# An antibody Fv on the helical face of an HMA domain

The surface covered by this antibody is made mainly of two helices. One offers a mixture of polar, charged and nonpolar side chains, while the other is rich in aspartate. They belong to an HMA domain-containing protein from Gammaproteobacteria.

Target sequence: MAKVHLQLSGLTCGGCVNKVTQALMEVEGVESVEVSQTAADIEGSASLEDLIDAVEDAGYEAEKA

Starting Fv: VH: EVQLQQSGTVLARPGASVKMSCEASGYSSIRIRMHWVKQRPGQGLEWIGAISLHRGRTSYIQKFKGKAKLTAVTSTTSVYMELSSLTNEDSAVYYCTLSPAGEPMLYWGQGTLVTVSA VL: EIVLTQSPVTLSVTPGDSVSLSCRASRDVLNFVHWFQQTSHESPRLLIKYASESVSGIPSRFSGSGSGTDFTLSINSVETEDFGMYFCQQALHRLRTFGGGTKLEIK

A model of the two together, with the target as the first chain:
């Protein structure tokens, strides 16, 4: 299982962590995530590109930490 | 006002295939997933699968792999579901439902009734 | 796969009663449970998201609670339009599952 660290931006609301968590968990290959207002830790086989795409699709920004 | 319009009632024979449609209007983003849900008469809701409009990625519950096929046309915000090798067990109402990215199933279509009879 | 068990299967009440509907998950789903209502001959509609968050346009008599594996939908002072089916759904796993439903019916 690979681990990915992302730096997050744009999470300014109380429900934003839920939205990002759900978006990341929807990516094929993701086994677990832990999300805060500023970062996400993802375990699984999903590619970095797919994970960043998922966060951006939810309306936020992500980059590899 | 967001609306999901589904195609009309289907009468089919066992072994045939059917393709049904769901078109979303009043929603301005392609960052959505369209889900399909089966409900047999007097029964509960059964999730079939979903398609991401802008990525084209599909997911299916195991029972429906090879049975259902989802496709999308982003320009019209339309999704199609094809059911193959129909049997009496496929007789049901099929709902499409829209979830914006990171959100639950907010908007539901009116359902498409499929009746499979010999 | 994550199994959701709803109880009771049927709940008979008089308008004005307050009720609670249970949903139990076979494993931890955090707060990723949504509740849907389906009245006769209509499409389902979302009532409560993320276990306890309100949804625009839903009467305030509907509320949700719980986390982990045990979730509750509460209806304070049931109205005649509330009779129908209630489904919980887990949304932690990308392959969604629904509970079997609770039928709320008039006594």
């Amino acid at each position: 299982m690979a681990k990915v660290h992302l730096q997050l931006s744009g999470l300014t609301c109380g429900g934003c962590v839920n939205k990002v968590t759900q978006a990341l968990m929807e990516v094929e290959g993701v086994e677990s995530v832990e999300v805060s207002q500023t970062a996400a830790d993802i375990e699984g086989s999903a590619s970095l590109e797919d994970l960043i795409d998922a966060v951006e699709d939810a309306g936020y920004e992500a980059e590899k930490a | 006002e967001v609306q999901l319009q589904q195609s009309g009632t289907v009468l089919a024979r066992p072994g045939a295939s059917v393709k049904m449609s769901c078109e979303a209007s009043g929603y301005s983003s392609i960052r959505i997933r369209m889900h399909w849900v089966k409900q047999r008469p007097g029964q509960g809701l059964e999730w079939i699968g979903a398609i991401s409009l802008h990525r084209g990625r599909t997911s299916y519950i195991q029972k429906f792999k090879g049975k259902a096929k989802l496709t999308a046309v982003t320009s019209t915000t339309s999704v199609y579901m094809e059911l193959s090798s129909l049997t009496n067990e496929d007789s049901a109402v099929y709902y499409c439902t829209l979830s914006p990215a990171g959100e639950p199933m907010l908007y539901w279509g009116q359902g498409t009734l499929v009746t499979v009879s010999a | 796969e994550i199994v959701l068990t709803q109880s009771p299967v049927t709940l008979s009440v008089t308008p004005g009663d307050s009720v609670s509907l249970s949903c139990r998950a076979s494993r931890d789903v955090l707060n990723f449970v949504h509740w849907f209502q389906q009245t006769s001959h209509e499409s389902p509609r979302l009532l409560i998201k993320y276990a306890s968050e309100s949804v625009s346009g839903i009467p305030s008599r509907f509320s949700g609670s719980g986390s982990g594996t045990d979730f509750t939908l509460s209806i304070n002072s049931v109205e005649t339009e509330d009779f129908g089916m209630y489904f919980c759904q887990q949304a932690l796993h990308r392959l969604r599952t629904f509970g079997g439903g609770t039928k709320l019916e008039i006594k």

Antibody residues are marked HC for the heavy chain or LC for the light chain and numbered sequentially along each; unmarked residues belong to the target. All structures here are models, and every binding outcome is predicted from them rather than measured. Each step mutates the parent, meaning the best design up to that point.

## Step 1: tyrosine in place of LC Arg96

LC Arg96, in CDR-L3, forms a salt bridge with Glu26 on the target's first helix. With tyrosine there, predicted binding is unchanged, and the parent stays. The tyrosine hydrogen-bonds to the same glutamate, so a neutral partner seems to serve about as well as a charged one.

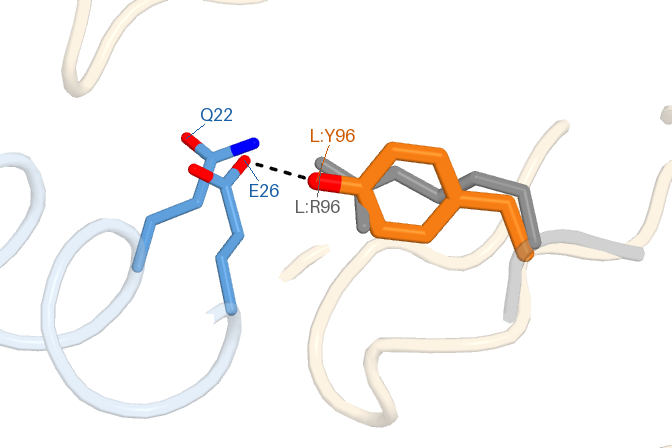
Tyrosine in place of LC Arg96 near Gln22 and Glu26, with the old side chain gray, the new one orange and target residues blue. Throughout, dashed lines are the polar contacts of just the one model drawn; the text goes by what most predictions agree on, which may be fewer bonds.

## Step 2: phenylalanine in place of HC His54

HC His54, in CDR-H2, hydrogen-bonds to Asp57 on the acidic helix. The phenylalanine variant is predicted to bind worse and is dropped. Its placement on the target is uncertain, but a ring with no polar atoms is plausibly a poorer neighbor for a carboxylate.

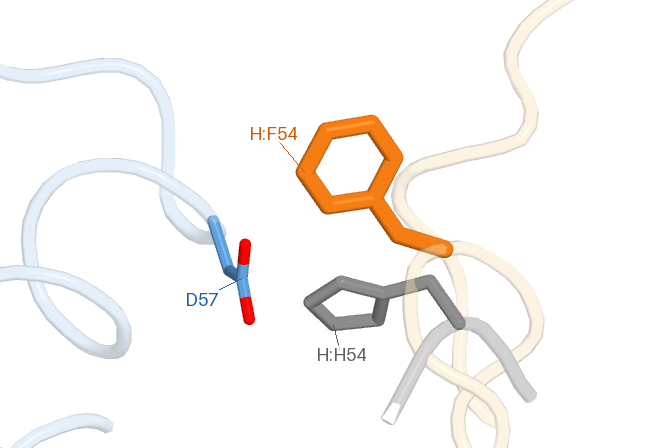
Phenylalanine in place of HC His54, beside Asp57.

## Step 3: glutamine in place of HC Arg57, threonine in place of HC Gly102

HC Arg57 of CDR-H2 lies against Asp50 in a salt bridge, while HC Gly102 of CDR-H3 only grazes Lys19 and Gln22. Together the mutations are computed to be unfavorable, and neither is kept. No reliable binding arrangement emerges. The lost charge could be responsible, as could a branched side chain where glycine had none.

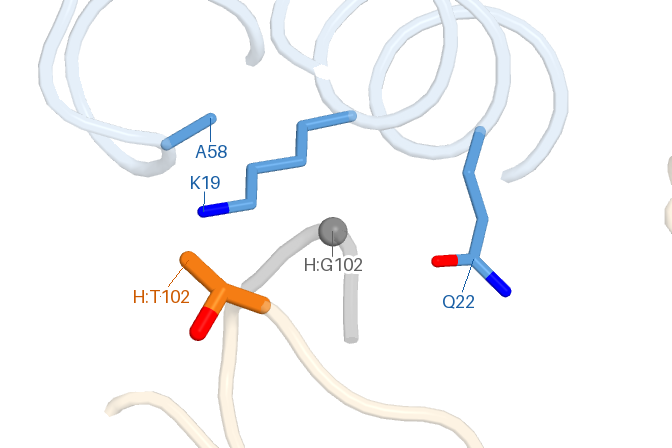
Threonine in place of HC Gly102, with Lys19, Gln22 and Ala58.

## Step 4: arginine in place of LC Leu30

LC Leu30, in CDR-L1, has no lasting contact with the target. With arginine, the Fv is predicted to bind far better and becomes the parent. The new side chain hydrogen-bonds to the backbone of Val33, in a strand beside the helices. Its length and polar tip probably let it extend the interface where leucine cannot.

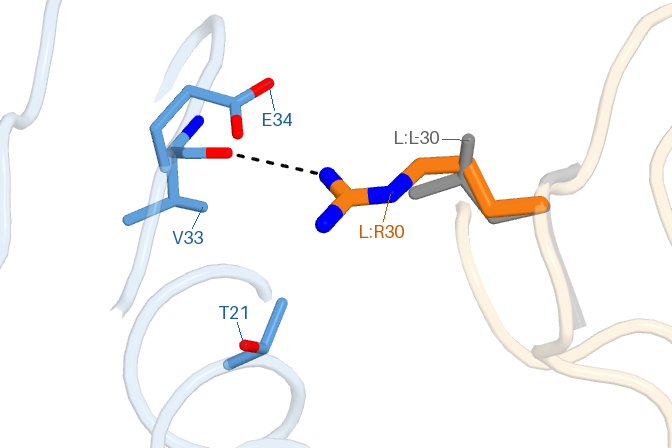
Arginine in place of LC Leu30, with Thr21, Val33 and Glu34.

## Step 5: valine in place of HC Ala101, phenylalanine in place of LC Leu92

In the parent, HC Ala101 of CDR-H3 rests on Asp57, and LC Leu92 of CDR-L3 on Met25. Predicted binding is improved, and both mutations are carried forward.

Valine touches Ala58 as well as Asp57, and phenylalanine keeps the Met25 contact, although LC Phe32 slips off Gln22. Fuller nonpolar packing is a likely explanation, but this step cannot divide the credit.

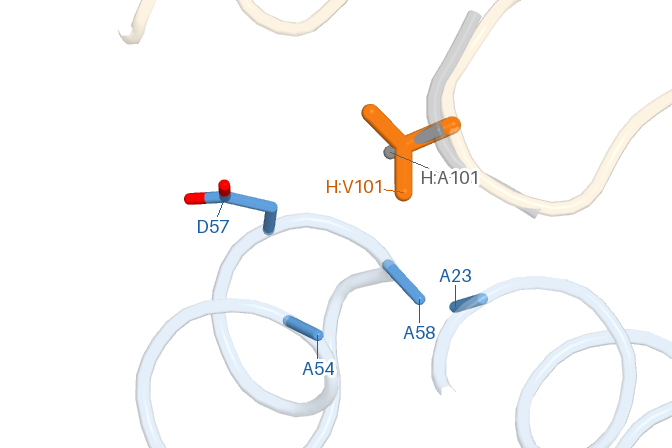
Valine in place of HC Ala101, among Ala23, Ala54, Asp57 and Ala58.

## Step 6: histidine in place of LC Arg30

LC Arg30 now makes a salt bridge with Glu34 alongside its hydrogen bond to the Val33 backbone. The change to histidine is computed to be strongly unfavorable, so arginine stays.

Histidine finds no steady partner, and LC Phe32 returning to Gln22 does not compensate. Like leucine, histidine is probably too short to reach the strand, and it is also mostly uncharged.

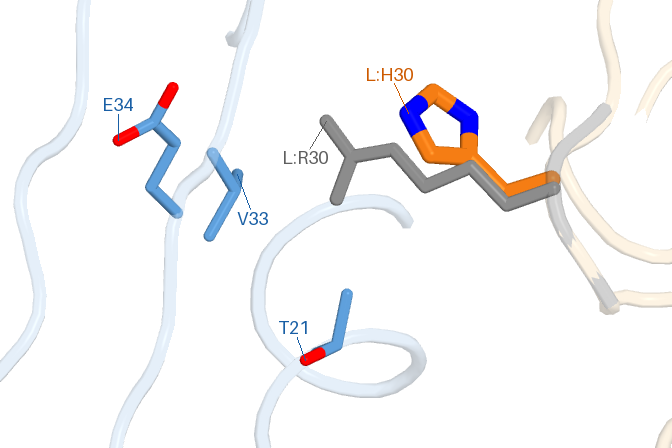
Histidine in place of LC Arg30, with Thr21, Val33 and Glu34.

## Step 7: isoleucine in place of HC Arg55, leucine in place of LC Phe32

HC Arg55, in CDR-H2, lies along Asp53 and pairs its charge with Asp53 and Asp57. LC Phe32, in CDR-L1, sits against Thr21. The double mutant is predicted to bind worse and is set aside.

Isoleucine holds no contact, and leucine settles on Gln22 instead of Thr21. HC Val101 gains Ala23 and LC Ala91 gains Gln22, but this packing apparently cannot make up for the lost salt bridges, the lost ring, or both.

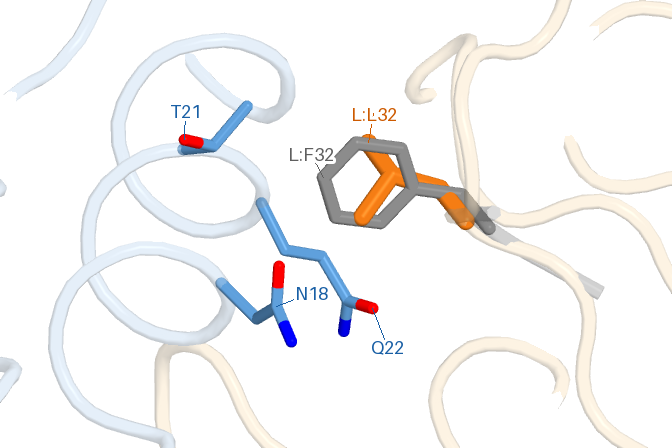
Leucine in place of LC Phe32, near Asn18, Thr21 and Gln22.

## Step 8: leucine in place of LC Phe92

This mutation restores the original residue where LC Phe92 meets Met25. Predicted binding is essentially unchanged, and the parent keeps phenylalanine.

Leucine covers Met25 too. Elsewhere, LC Phe32 regains Gln22, LC Tyr50 stops packing against it, and LC Arg30 loses its salt bridge. Since either hydrophobic residue serves, the gain in step 5 probably comes mainly from HC Val101.

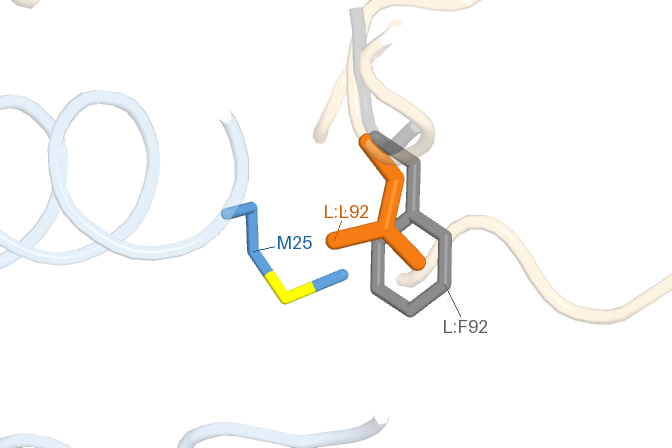
Leucine in place of LC Phe92, against Met25.

## Step 9: serine in place of HC Arg31, aspartate in place of LC Phe32

HC Arg31, in CDR-H1, presses against Asp57 and forms a salt bridge with it, while LC Phe32 contacts Thr21. Predicted binding is sharply reduced, and the parent stands.

The Fv adopts a different position, with serine brushing Glu61 and aspartate pairing with Lys19. That new salt bridge belongs to a rearranged interface. Either mutation could have unsettled the original one.

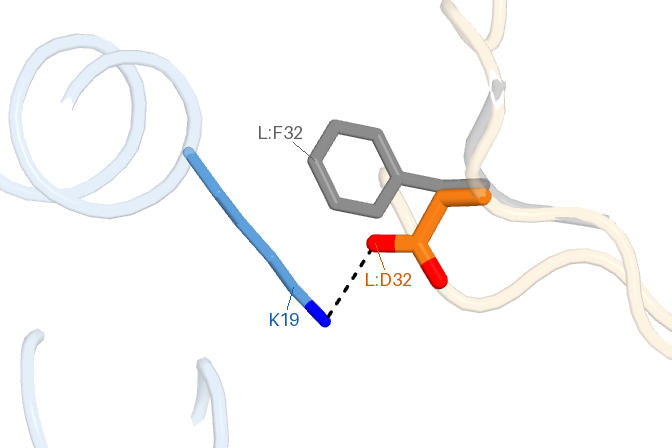
Aspartate in place of LC Phe32 near Lys19, with the parent superimposed on the variant's pose.

## Step 10: serine in place of HC Arg55, leucine in place of LC Glu53

HC Arg55 bridges Asp53 and Asp57, and LC Glu53 of CDR-L2 hydrogen-bonds to Asn18. The pair of mutations is computed to be unfavorable and is discarded.

Serine makes no stable contact, and leucine hardly reaches Asn18. LC Asn31 also loses its hydrogen bond to Asn18 and LC Tyr50 its packing on Gln22, though HC Arg31 gains a bond to the Glu56 backbone. The result echoes step 7 in suggesting that HC Arg55 matters, but again a second mutation may share the blame.

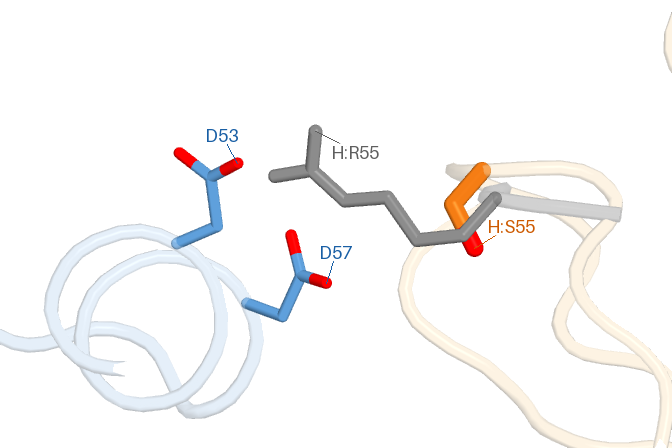
Serine in place of HC Arg55, with Asp53 and Asp57.

## Step 11: tyrosine in place of HC Arg31, aspartate in place of HC Gly102

HC Arg31 is paired with Asp57, and HC Gly102 lies lightly against Lys19, Gln22, Ala23 and Glu26. This variant is predicted to bind much worse and is not retained.

Its position cannot be modeled with confidence. The mutations remove a positive charge and add a negative one against an acidic surface, and aspartate may also crowd the helix. These effects cannot be separated.

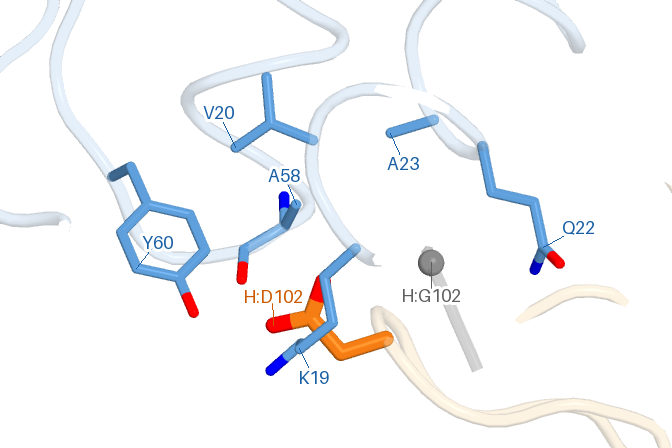
Aspartate in place of HC Gly102, overlaid on the parent's pose near Lys19, Gln22, Ala23 and Ala58.

## Step 12: phenylalanine in place of HC Arg33, tyrosine in place of LC Arg96

HC Arg33 of CDR-H1 and LC Arg96 each lie against Glu26 and form a salt bridge with it. Replacing them is computed to be favorable, giving a new parent.

Phenylalanine packs against Glu26, while tyrosine and the backbone of HC Gly102 hydrogen-bond to it. HC Val101 reaches Ala23, although LC Arg30 loses its pairing with Glu34. Neutral partners may fit around the glutamate better than neighboring arginines that repel each other. Tyrosine alone makes no predicted difference in step 1, which points to phenylalanine or the combination, though that parent is different.

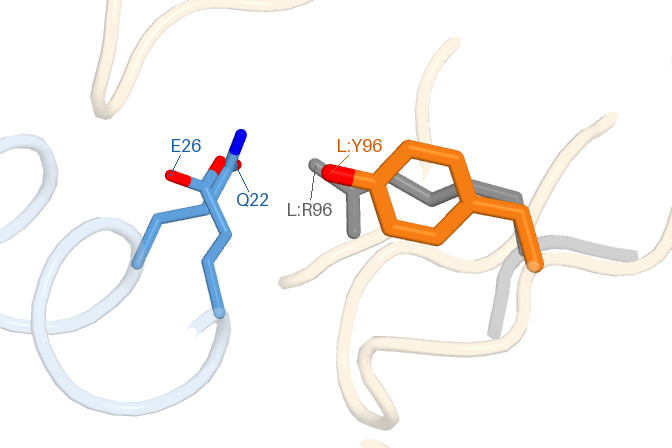
Tyrosine in place of LC Arg96, with Gln22 and Glu26.

## Step 13: leucine in place of HC Val101

HC Val101 sits between the helices, touching Ala23, Asp57 and Ala58. With leucine, predicted binding is greatly reduced, so valine remains.

The Fv shifts, and leucine ends up against Ser9, Gly10, Tyr60 and Glu61. The original niche seems to have a size limit: alanine underfills it, valine fits, and leucine is too long.

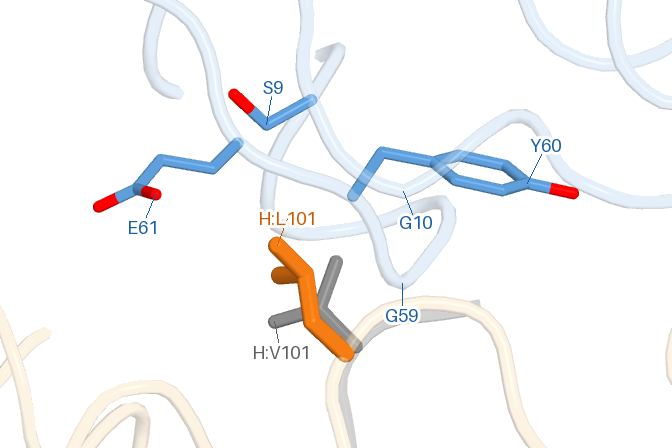
Leucine in place of HC Val101 near Ser9, Gly10, Tyr60 and Glu61, with the parent superimposed on the variant's pose.

## Step 14: phenylalanine in place of HC His54

The mutation from step 2 returns in a parent where HC His54 only skims Asp57. The variant is again predicted to bind worse, and histidine stays.

This time the ring packs against Asp57, and LC Arg30 recovers its salt bridge with Glu34. These added contacts do not explain the decline, though covering a carboxylate without offering it a hydrogen bond may be costly.

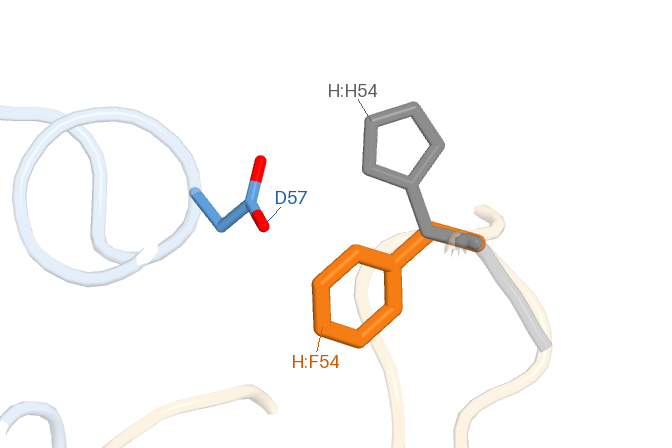
Phenylalanine in place of HC His54, next to Asp57.

## Step 15: histidine in place of HC Ser52

HC Ser52, in CDR-H2, makes no consistent contact with the target. With histidine, predicted binding is improved, and the mutation is kept.

Histidine hydrogen-bonds to Asp57, probably spanning a gap that serine cannot. That appears to outweigh the loss of a hydrogen bond between LC Tyr50 and Gln22.

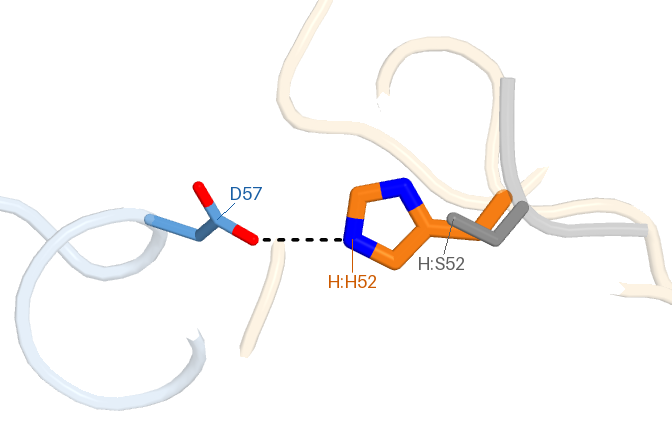
Histidine in place of HC Ser52, beside Asp57.

## The resulting Fv

The design from step 15 is the best overall. It is predicted to bind far better than the starting Fv, with a confidently modeled interface. Its mutations are HC Phe33, HC His52, HC Val101, LC Arg30, LC Phe92 and LC Tyr96.

Final Fv: VH: EVQLQQSGTVLARPGASVKMSCEASGYSSIRIFMHWVKQRPGQGLEWIGAIHLHRGRTSYIQKFKGKAKLTAVTSTTSVYMELSSLTNEDSAVYYCTLSPVGEPMLYWGQGTLVTVSA VL: EIVLTQSPVTLSVTPGDSVSLSCRASRDVRNFVHWFQQTSHESPRLLIKYASESVSGIPSRFSGSGSGTDFTLSINSVETEDFGMYFCQQAFHRLYTFGGGTKLEIK

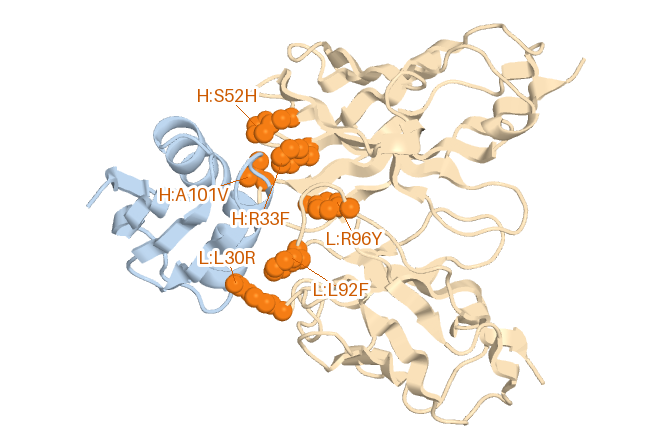
The final complex, with the target pale blue, the Fv pale orange and side chains that differ from the start as orange spheres.

## What the target asks of a binder

On the acidic helix, the predictions favor positive charges and hydrogen-bond donors. HC Arg31, HC Arg55 and HC Arg57 pair with its aspartates, though each is replaced only alongside another mutation. Around Asp57, histidine is preferred to serine at HC 52 and to phenylalanine at HC 54.

Between the helices, they favor compact residues: valine at HC 101 and, less certainly, glycine at HC 102. Glu26 does well with aromatic packing from HC Phe33 and a hydrogen bond from LC Tyr96, so an acid need not be met by an arginine. Met25 accepts either leucine or phenylalanine at LC 92.

At the strand, the largest predicted gain comes from a long, positive donor, LC Arg30, reaching the Val33 backbone and sometimes Glu34. The final model also retains HC Glu103 at Lys19, LC Arg94 at Glu28, polar partners for Asn18, and LC Phe32 and LC Tyr50 against the first helix.

The predictions argue against leucine or histidine at LC 30, leucine at HC 101 and phenylalanine at HC 54. They also discourage combinations that strip arginines from the acidic helix, enlarge HC Gly102 or remove the ring of LC Phe32.